Client: The target is a terpene synthase N-terminal domain-containing protein from malvids.

Its sequence is: MLVIAANDPVEKINLINSLCRLGVSYHFQAEIEVQLNHIFESQRHFGDDNYYDLYTVSLLFRVLRQHGYKMSCRNFNKFKNSDGKFNEILKNDAKGMLSLYEATHLRLHKEDILEEALAFSKAQLIKSLAENSFPRLAKQISNTLEYP

The starting minibinder is: SERNRRLRREHLAALIVAARLDAAMFHGRDLSKLKRRLRASLRRVGRYDADSERRLAGLLERAIDTSDSDDPDEAVAAMDAAFAEIERRLAAD

In silico complex, binder last:
Amino acid sequence: MLVIAANDPVEKINLINSLCRLGVSYHFQAEIEVQLNHIFESQRHFGDDNYYDLYTVSLLFRVLRQHGYKMSCRNFNKFKNSDGKFNEILKNDAKGMLSLYEATHLRLHKEDILEEALAFSKAQLIKSLAENSFPRLAKQISNTLEYP
Amino acid sequence: SERNRRLRREHLAALIVAARLDAAMFHGRDLSKLKRRLRASLRRVGRYDADSERRLAGLLERAIDTSDSDDPDEAVAAMDAAFAEIERRLAAD
């Protein structure tokens, strides 16, 4: 049984992220590399027409960038309004906002959309802590803001 | 040795179940099936090292007890303690 043979790329990326979070991904490095390369190549073909939510787009971006893949920032554009600002309704999506915040730390020079995403997500996460809007996530948000 | 290869395979299988449990906890999914699978995996590890089985029983109990907590880092830390013990045993062999 191959651990990373799951059919759904979203399921695969979540499993890879958990292996990394647990500090055990080095046991599976070759399988992770194969799966991430396949996911990266498939994203090149279908990039802008996917329907992934903010959490998933941000997680894909972060995991692939952490593993040395040059993921485009273009998939974040669908979360912007016609006026060029991130949609305010996203502030209700705590897991998406946290995932976005984490992804912005993998930005490269001159990636303005990720600079904007950092400001947007950080401000909302700080506000969410102050208002206790997402108590189940409060510890994780606090840790992430303190140790980026 | 054949025993060490089997222990390593069971250890890797348990790590995968732990990673699936970690993802399920974050997403607020039902954990019952994954907890049972993790217990079964850890018992199989213990079949090849009875000392590891006794230590893992306590760590498994703690990991199960914390898996519904408001602090997901506590649940992850409990699982890390269990797997660190398995890795220590593998290195000693």

Consultant: Every structure and every effect on binding we discuss is a computational prediction, not a measurement.

Client: What does changing binder arginine 8 to glutamate do?

Consultant: That mutant is expected to be a much weaker binder than the starting design, our reference. Arg8, in helix 1, only grazes target His27, yet with glutamate the binder cannot be placed reliably. Charge reversal may matter, but so faint a contact explains little.

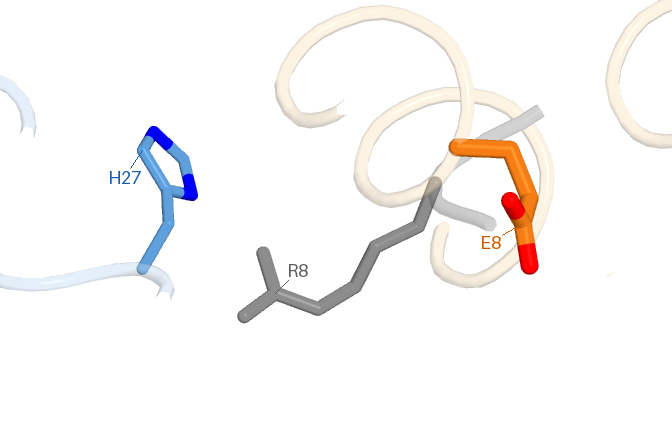
Arginine 8 to glutamate near target His27, with the old side chain gray, the new one orange and the target's residues blue. In every panel, a dashed line is a polar contact in that particular model; the text follows the consensus of the predictions, so the two can differ.

Client: And arginine 8 to leucine, together with valine 76 to threonine?

Consultant: A far weaker binder is expected here too, with no dependable bound arrangement. Binder Val76, in helix 4, has no lasting target contact in the reference, and Arg8 has hardly any. The contacts offer no explanation, and neither replacement can be singled out.

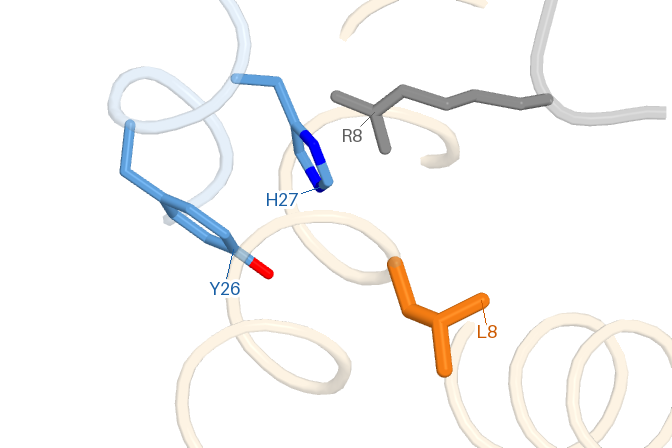
Arginine 8 to leucine, overlaid on the reference pose, with target Tyr26 and His27.

Client: How about alanine 23 to leucine?

Consultant: Predicted binding falls sharply. Ala23, in helix 1, sits just within reach of target Asn14 and Ser18, and the leucine mutant finds no clear position on the target. There may be too little room for the larger side chain.

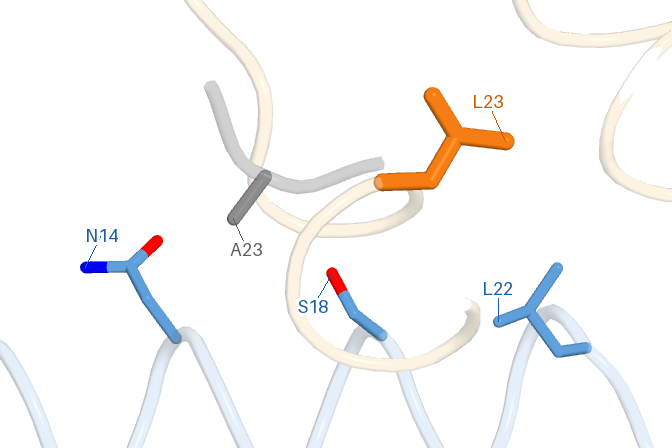
Alanine 23 to leucine, overlaid on the reference pose, with target Asn14, Ser18 and Leu22.

Client: What comes of aspartate 22 to asparagine?

Consultant: It is expected to be a much weaker binder. Asp22, in helix 1, forms a salt bridge with target Arg21, hydrogen-bonds to Ser18 and rests against Ser18 and Leu22. Asparagine has nearly the same shape but no charge, and gives no trustworthy complex, which suggests the salt bridge is an anchor.

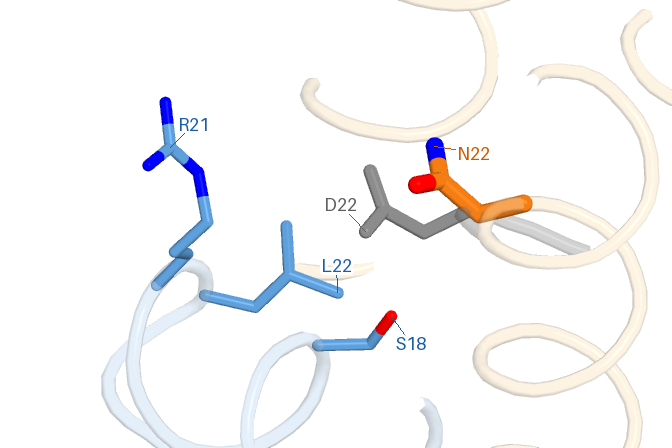
Aspartate 22 to asparagine, with target Ser18, Arg21 and Leu22.

Client: Suppose we change leucine 15 to serine and alanine 19 to lysine.

Consultant: The pair is expected to make a far weaker binder, whose placement is uncertain. In the reference, binder Leu15 lies against target Val24, His27 and Phe28, while Ala19, a helical turn along, meets target Leu19. Removing a hydrophobic side chain or adding a long charged one could each spoil this largely nonpolar patch.

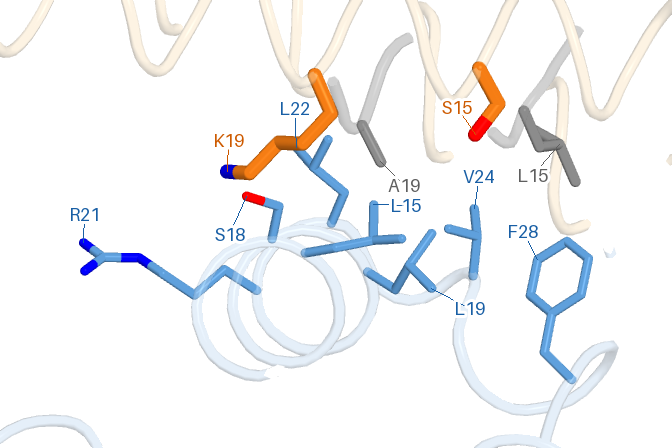
Leucine 15 to serine and alanine 19 to lysine, with target Leu15, Ser18, Leu19, Arg21, Leu22, Val24 and Phe28.

Client: What about isoleucine 16 to tyrosine?

Consultant: The expectation is a much weaker binder. Ile16, in helix 1, nestles against target Val3, Leu19 and Phe28, whereas tyrosine yields no convincing fit. Its long ring and polar hydroxyl probably suit this hydrophobic spot poorly.

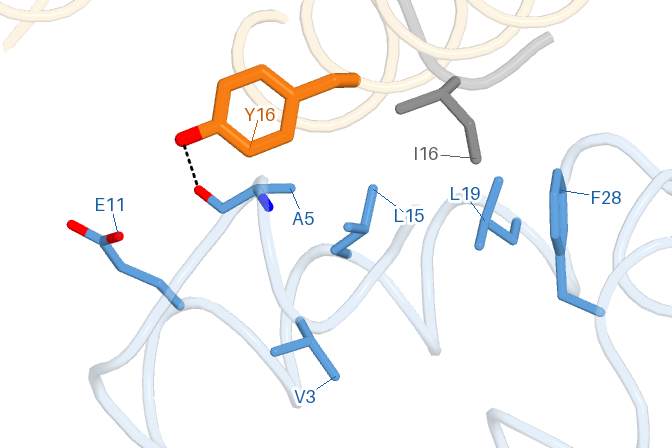
Isoleucine 16 to tyrosine, with target Val3, Ala5, Glu11, Leu15, Leu19 and Phe28.

Client: And alanine 19 to valine?

Consultant: This too is expected to bind far more weakly. The methyl group of binder Ala19 touches target Leu19, and with valine the complex is no longer well defined. Valine is also nonpolar, so its branched bulk, or its lower preference for helices, is the likely trouble.

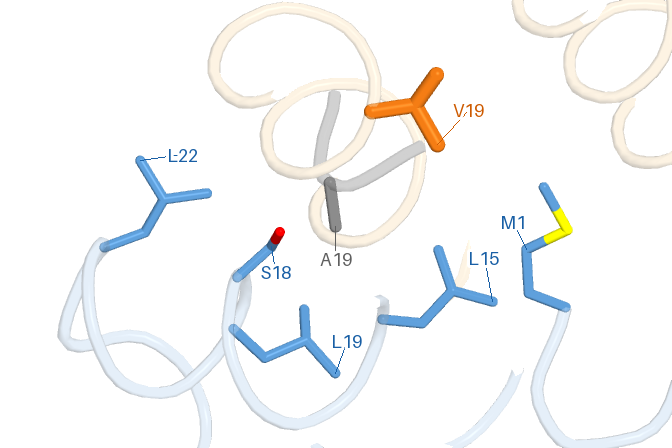
Alanine 19 to valine, with target Met1, Leu15, Ser18, Leu19 and Leu22.

Client: How does leucine 12 to glutamine fare?

Consultant: It is expected to be a stronger binder, and becomes the reference. Leu12, in helix 1, contacts target His27 and Phe28; glutamine keeps only the Phe28 contact. The position seems to accept a polar side chain, though the contacts do not explain the gain.

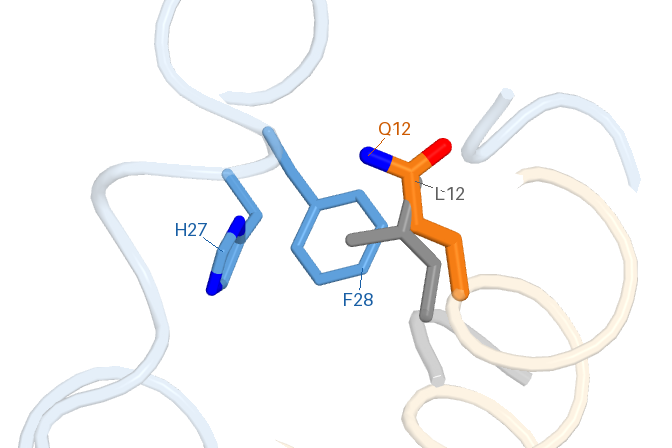
Leucine 12 to glutamine, with target His27 and Phe28.

Client: From there, what about glutamine 12 to leucine, plus arginine 37 to glutamate?

Consultant: A stronger binder again is expected, so both replacements carry forward. The restored Leu12 touches target Leu2, His27 and Phe28. Binder position 37, in helix 2, makes no persistent contact with either side chain. Still, Glu37 is now the only difference from the starting design, so it appears to help indirectly, perhaps through overall charge or the binder's own fold.

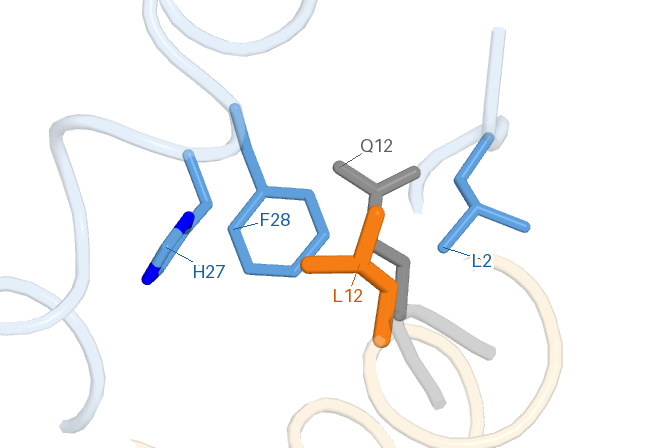
Glutamine 12 to leucine, with target Leu2, His27 and Phe28.

Client: What happens with alanine 19 to asparagine?

Consultant: That mutant is expected to be a much weaker binder. Where alanine sits against target Leu19, asparagine leaves the binder without a reliable position. Polar asparagine and nonpolar valine fare alike, suggesting that binder position 19 needs to stay small.

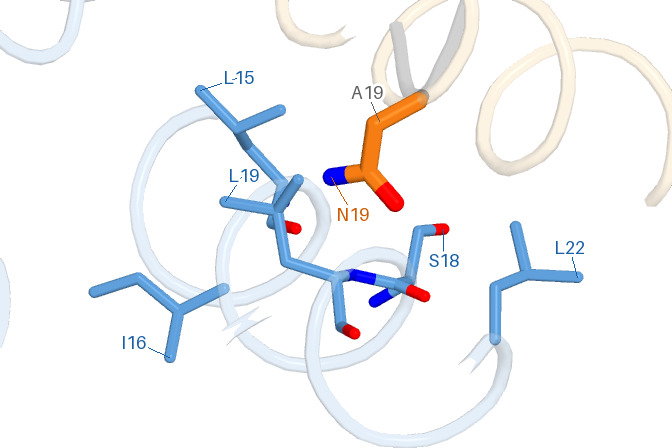
Alanine 19 to asparagine, overlaid on the reference pose, with target Leu15, Ile16, Ser18, Leu19 and Leu22.

Client: And aspartate 73 to glycine?

Consultant: Much weaker binding is predicted. Asp73, in helix 4, only brushes target Lys139, and glycine holds no contact. Elsewhere, binder Ser69 loses a backbone hydrogen bond to target Arg136, although binder Leu12 and His27 gain contacts with target Met1 and Asn14, respectively. Flexible glycine may loosen the start of the helix.

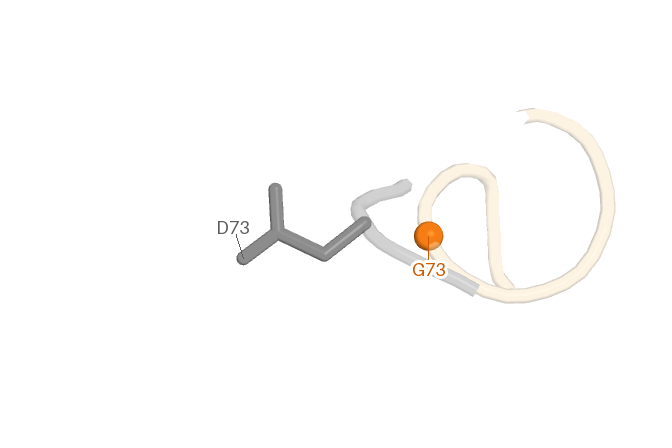
Aspartate 73 to glycine, with the reference binder overlaid on the new pose and no target residue near enough to draw.

Client: What does glutamate 87 to histidine do?

Consultant: It is expected to give a far weaker binder. Glu87, in helix 4, hydrogen-bonds to target Tyr26 and His27 and leans on Val24 and Tyr26. Histidine retains only the Tyr26 interactions, while binder Pro72 gains contact with target Arg136. A carboxylate can probably engage both polar side chains in a way the ring cannot.

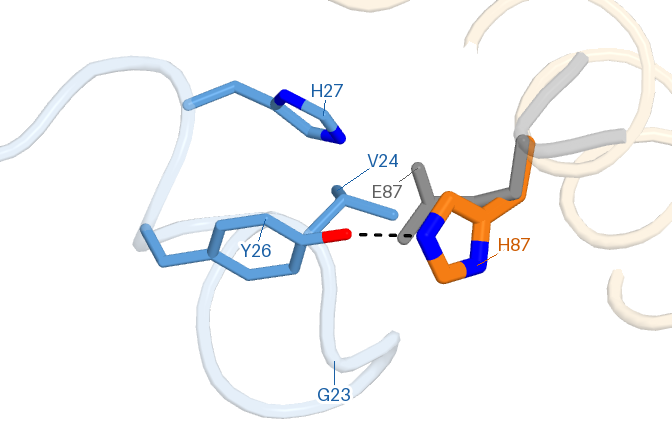
Glutamate 87 to histidine, with target Gly23, Val24, Tyr26 and His27.

Client: How about proline 72 to phenylalanine?

Consultant: This mutant is expected to be a stronger binder and takes over as the reference. Pro72, early in helix 4, scarcely reaches target Arg136, whereas phenylalanine settles against target Leu22 and the binder shifts. Binder Val76 now meets that leucine too, binder Asp73 forms a salt bridge with target Arg21, and binder Ala19 touches target Ser18.

In exchange, binder Arg20, Ala23 and Ser69 give up interactions with target Leu15, Asn14 and Arg136, respectively. Covering the hydrophobic leucine and adding a charge pair plausibly outweigh those losses.

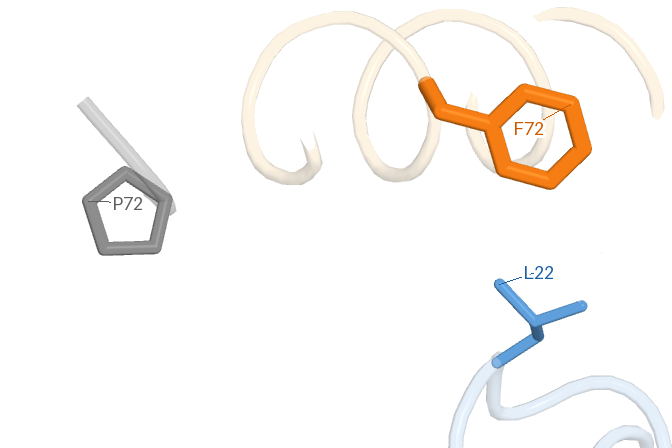
Proline 72 to phenylalanine near target Leu22, with the earlier binder overlaid on the new pose.

Client: What about leucine 12 to lysine?

Consultant: Expected binding is about the same, so the reference keeps leucine. Leu12 rests on target His27 and Phe28. Lysine preserves the Phe28 contact, hydrogen-bonds to the backbone of target His27 and forms a salt bridge with target Glu31. These polar bonds may only repay the lost packing and the cost of displacing water.

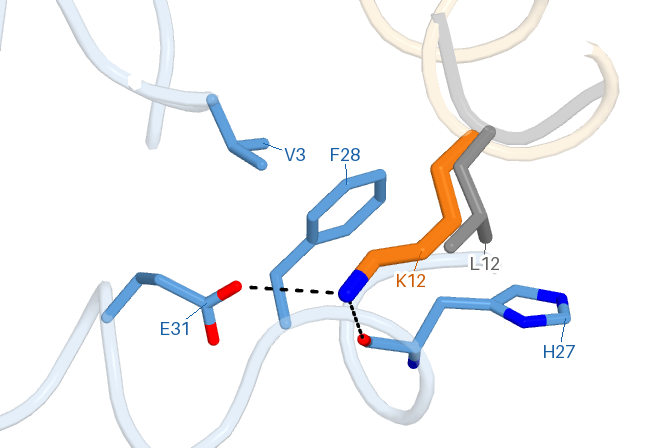
Leucine 12 to lysine, with target Val3, His27, Phe28 and Glu31.

Client: And phenylalanine 72 to leucine?

Consultant: It is expected to be a comparable binder, and Phe72 stays. Both side chains lie against target Leu22, and the mutant adds a salt bridge from binder Asp68 to target Lys139. Hydrophobic contact seems to matter more here than an aromatic ring.

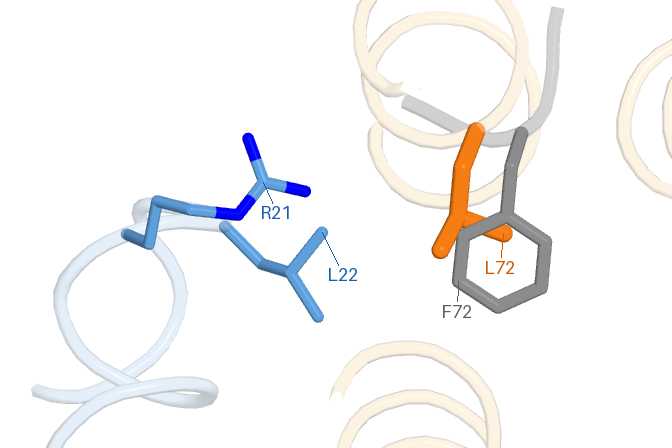
Phenylalanine 72 to leucine, with target Arg21 and Leu22.

Client: What if alanine 23 to leucine is combined with serine 52 to leucine?

Consultant: A much weaker binder is expected, with no settled placement. In the reference, binder Ala23 skims target Asn14 and Ser18, while Ser52, in helix 3, has no stable target contact. Leu23 alone has the same effect on the starting design, making crowding there the likelier cause; the effect of Leu52 is unknown.

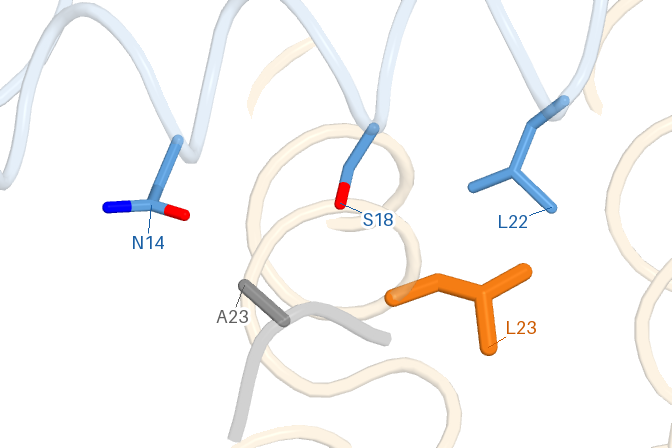
Alanine 23 to leucine in the double mutant, overlaid on the reference pose, with target Asn14, Ser18 and Leu22.

Client: How does aspartate 22 to glutamate fare?

Consultant: The mutant is expected to be a far weaker binder. Glutamate keeps the bonds to target Ser18 and Arg21 but loses aspartate's close fit against Ser18 and Leu22, and the binder moves. Binder Phe72 leaves target Leu22 for Arg136, and binder Leu15 and Ala19 part from target His27 and Ser18, respectively.

New contacts from binder Arg20 to target Leu15 and binder Ser67 to target Arg136 apparently do not compensate. One extra methylene seems enough to pull the surrounding surfaces out of alignment.

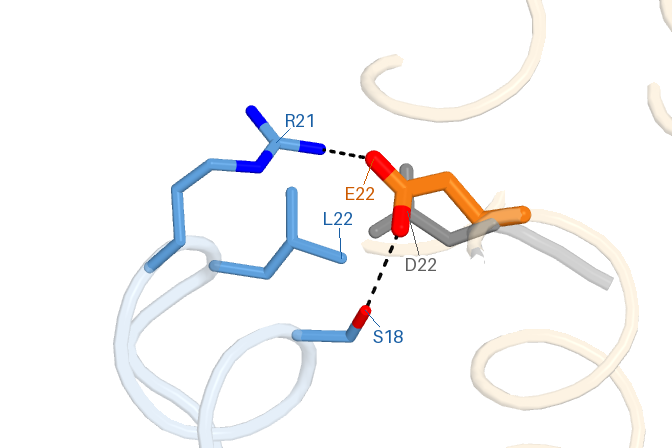
Aspartate 22 to glutamate, with target Ser18, Arg21 and Leu22.

Client: Which design comes out best overall?

Consultant: The one carrying arginine 37 to glutamate and proline 72 to phenylalanine. It is expected to be a much stronger binder than the starting design, and its interface is modelled with confidence.

Its sequence is: SERNRRLRREHLAALIVAARLDAAMFHGRDLSKLKRELRASLRRVGRYDADSERRLAGLLERAIDTSDSDDFDEAVAAMDAAFAEIERRLAAD

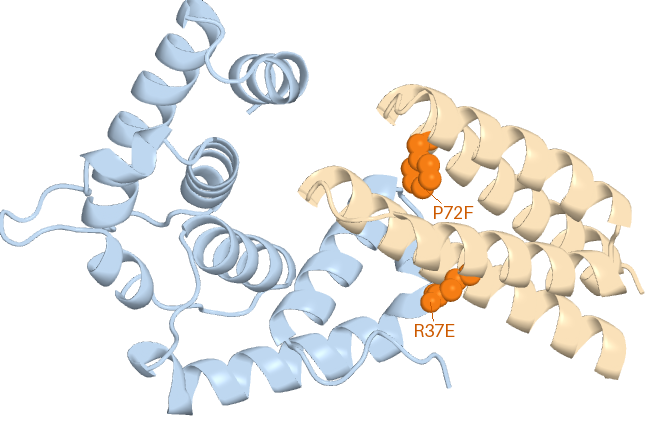
The final complex, with the target pale blue, the binder pale orange and the side chains that differ from the start as orange spheres.

Client: So what does this target want from a binder?

Consultant: The predictions favor a closely fitted helix 1. Hydrophobic binder Leu15 and Ile16 cover the patch formed by target Leu19, Val24, His27 and Phe28. Binder positions 19 and 23 do best with small alanines, and position 22 with aspartate's charge and short reach toward target Ser18 and Arg21. Position 12 is more forgiving, accepting leucine, glutamine or lysine. Binder Phe26 and His27 extend the interface to target Asn14, Tyr55 and Lys95, though no mutant tests them.

On helix 4, the predictions favor phenylalanine or leucine at 72, joining Val76 over target Leu22, with acidic Asp70 and Asp73 facing target Lys139 and Arg21. Target Tyr26 and His27 appear to suit a carboxylate: binder Glu87 supplies it earlier, and Asp80 does in the final complex, with binder Phe83 against target His27. Away from the interface, Glu37 is favored for reasons that remain unclear.

The predictions argue against larger side chains at binder positions 19 and 23, tyrosine at 16, neutralizing or lengthening Asp22, glutamate at 8, glycine at 73 and histidine at 87.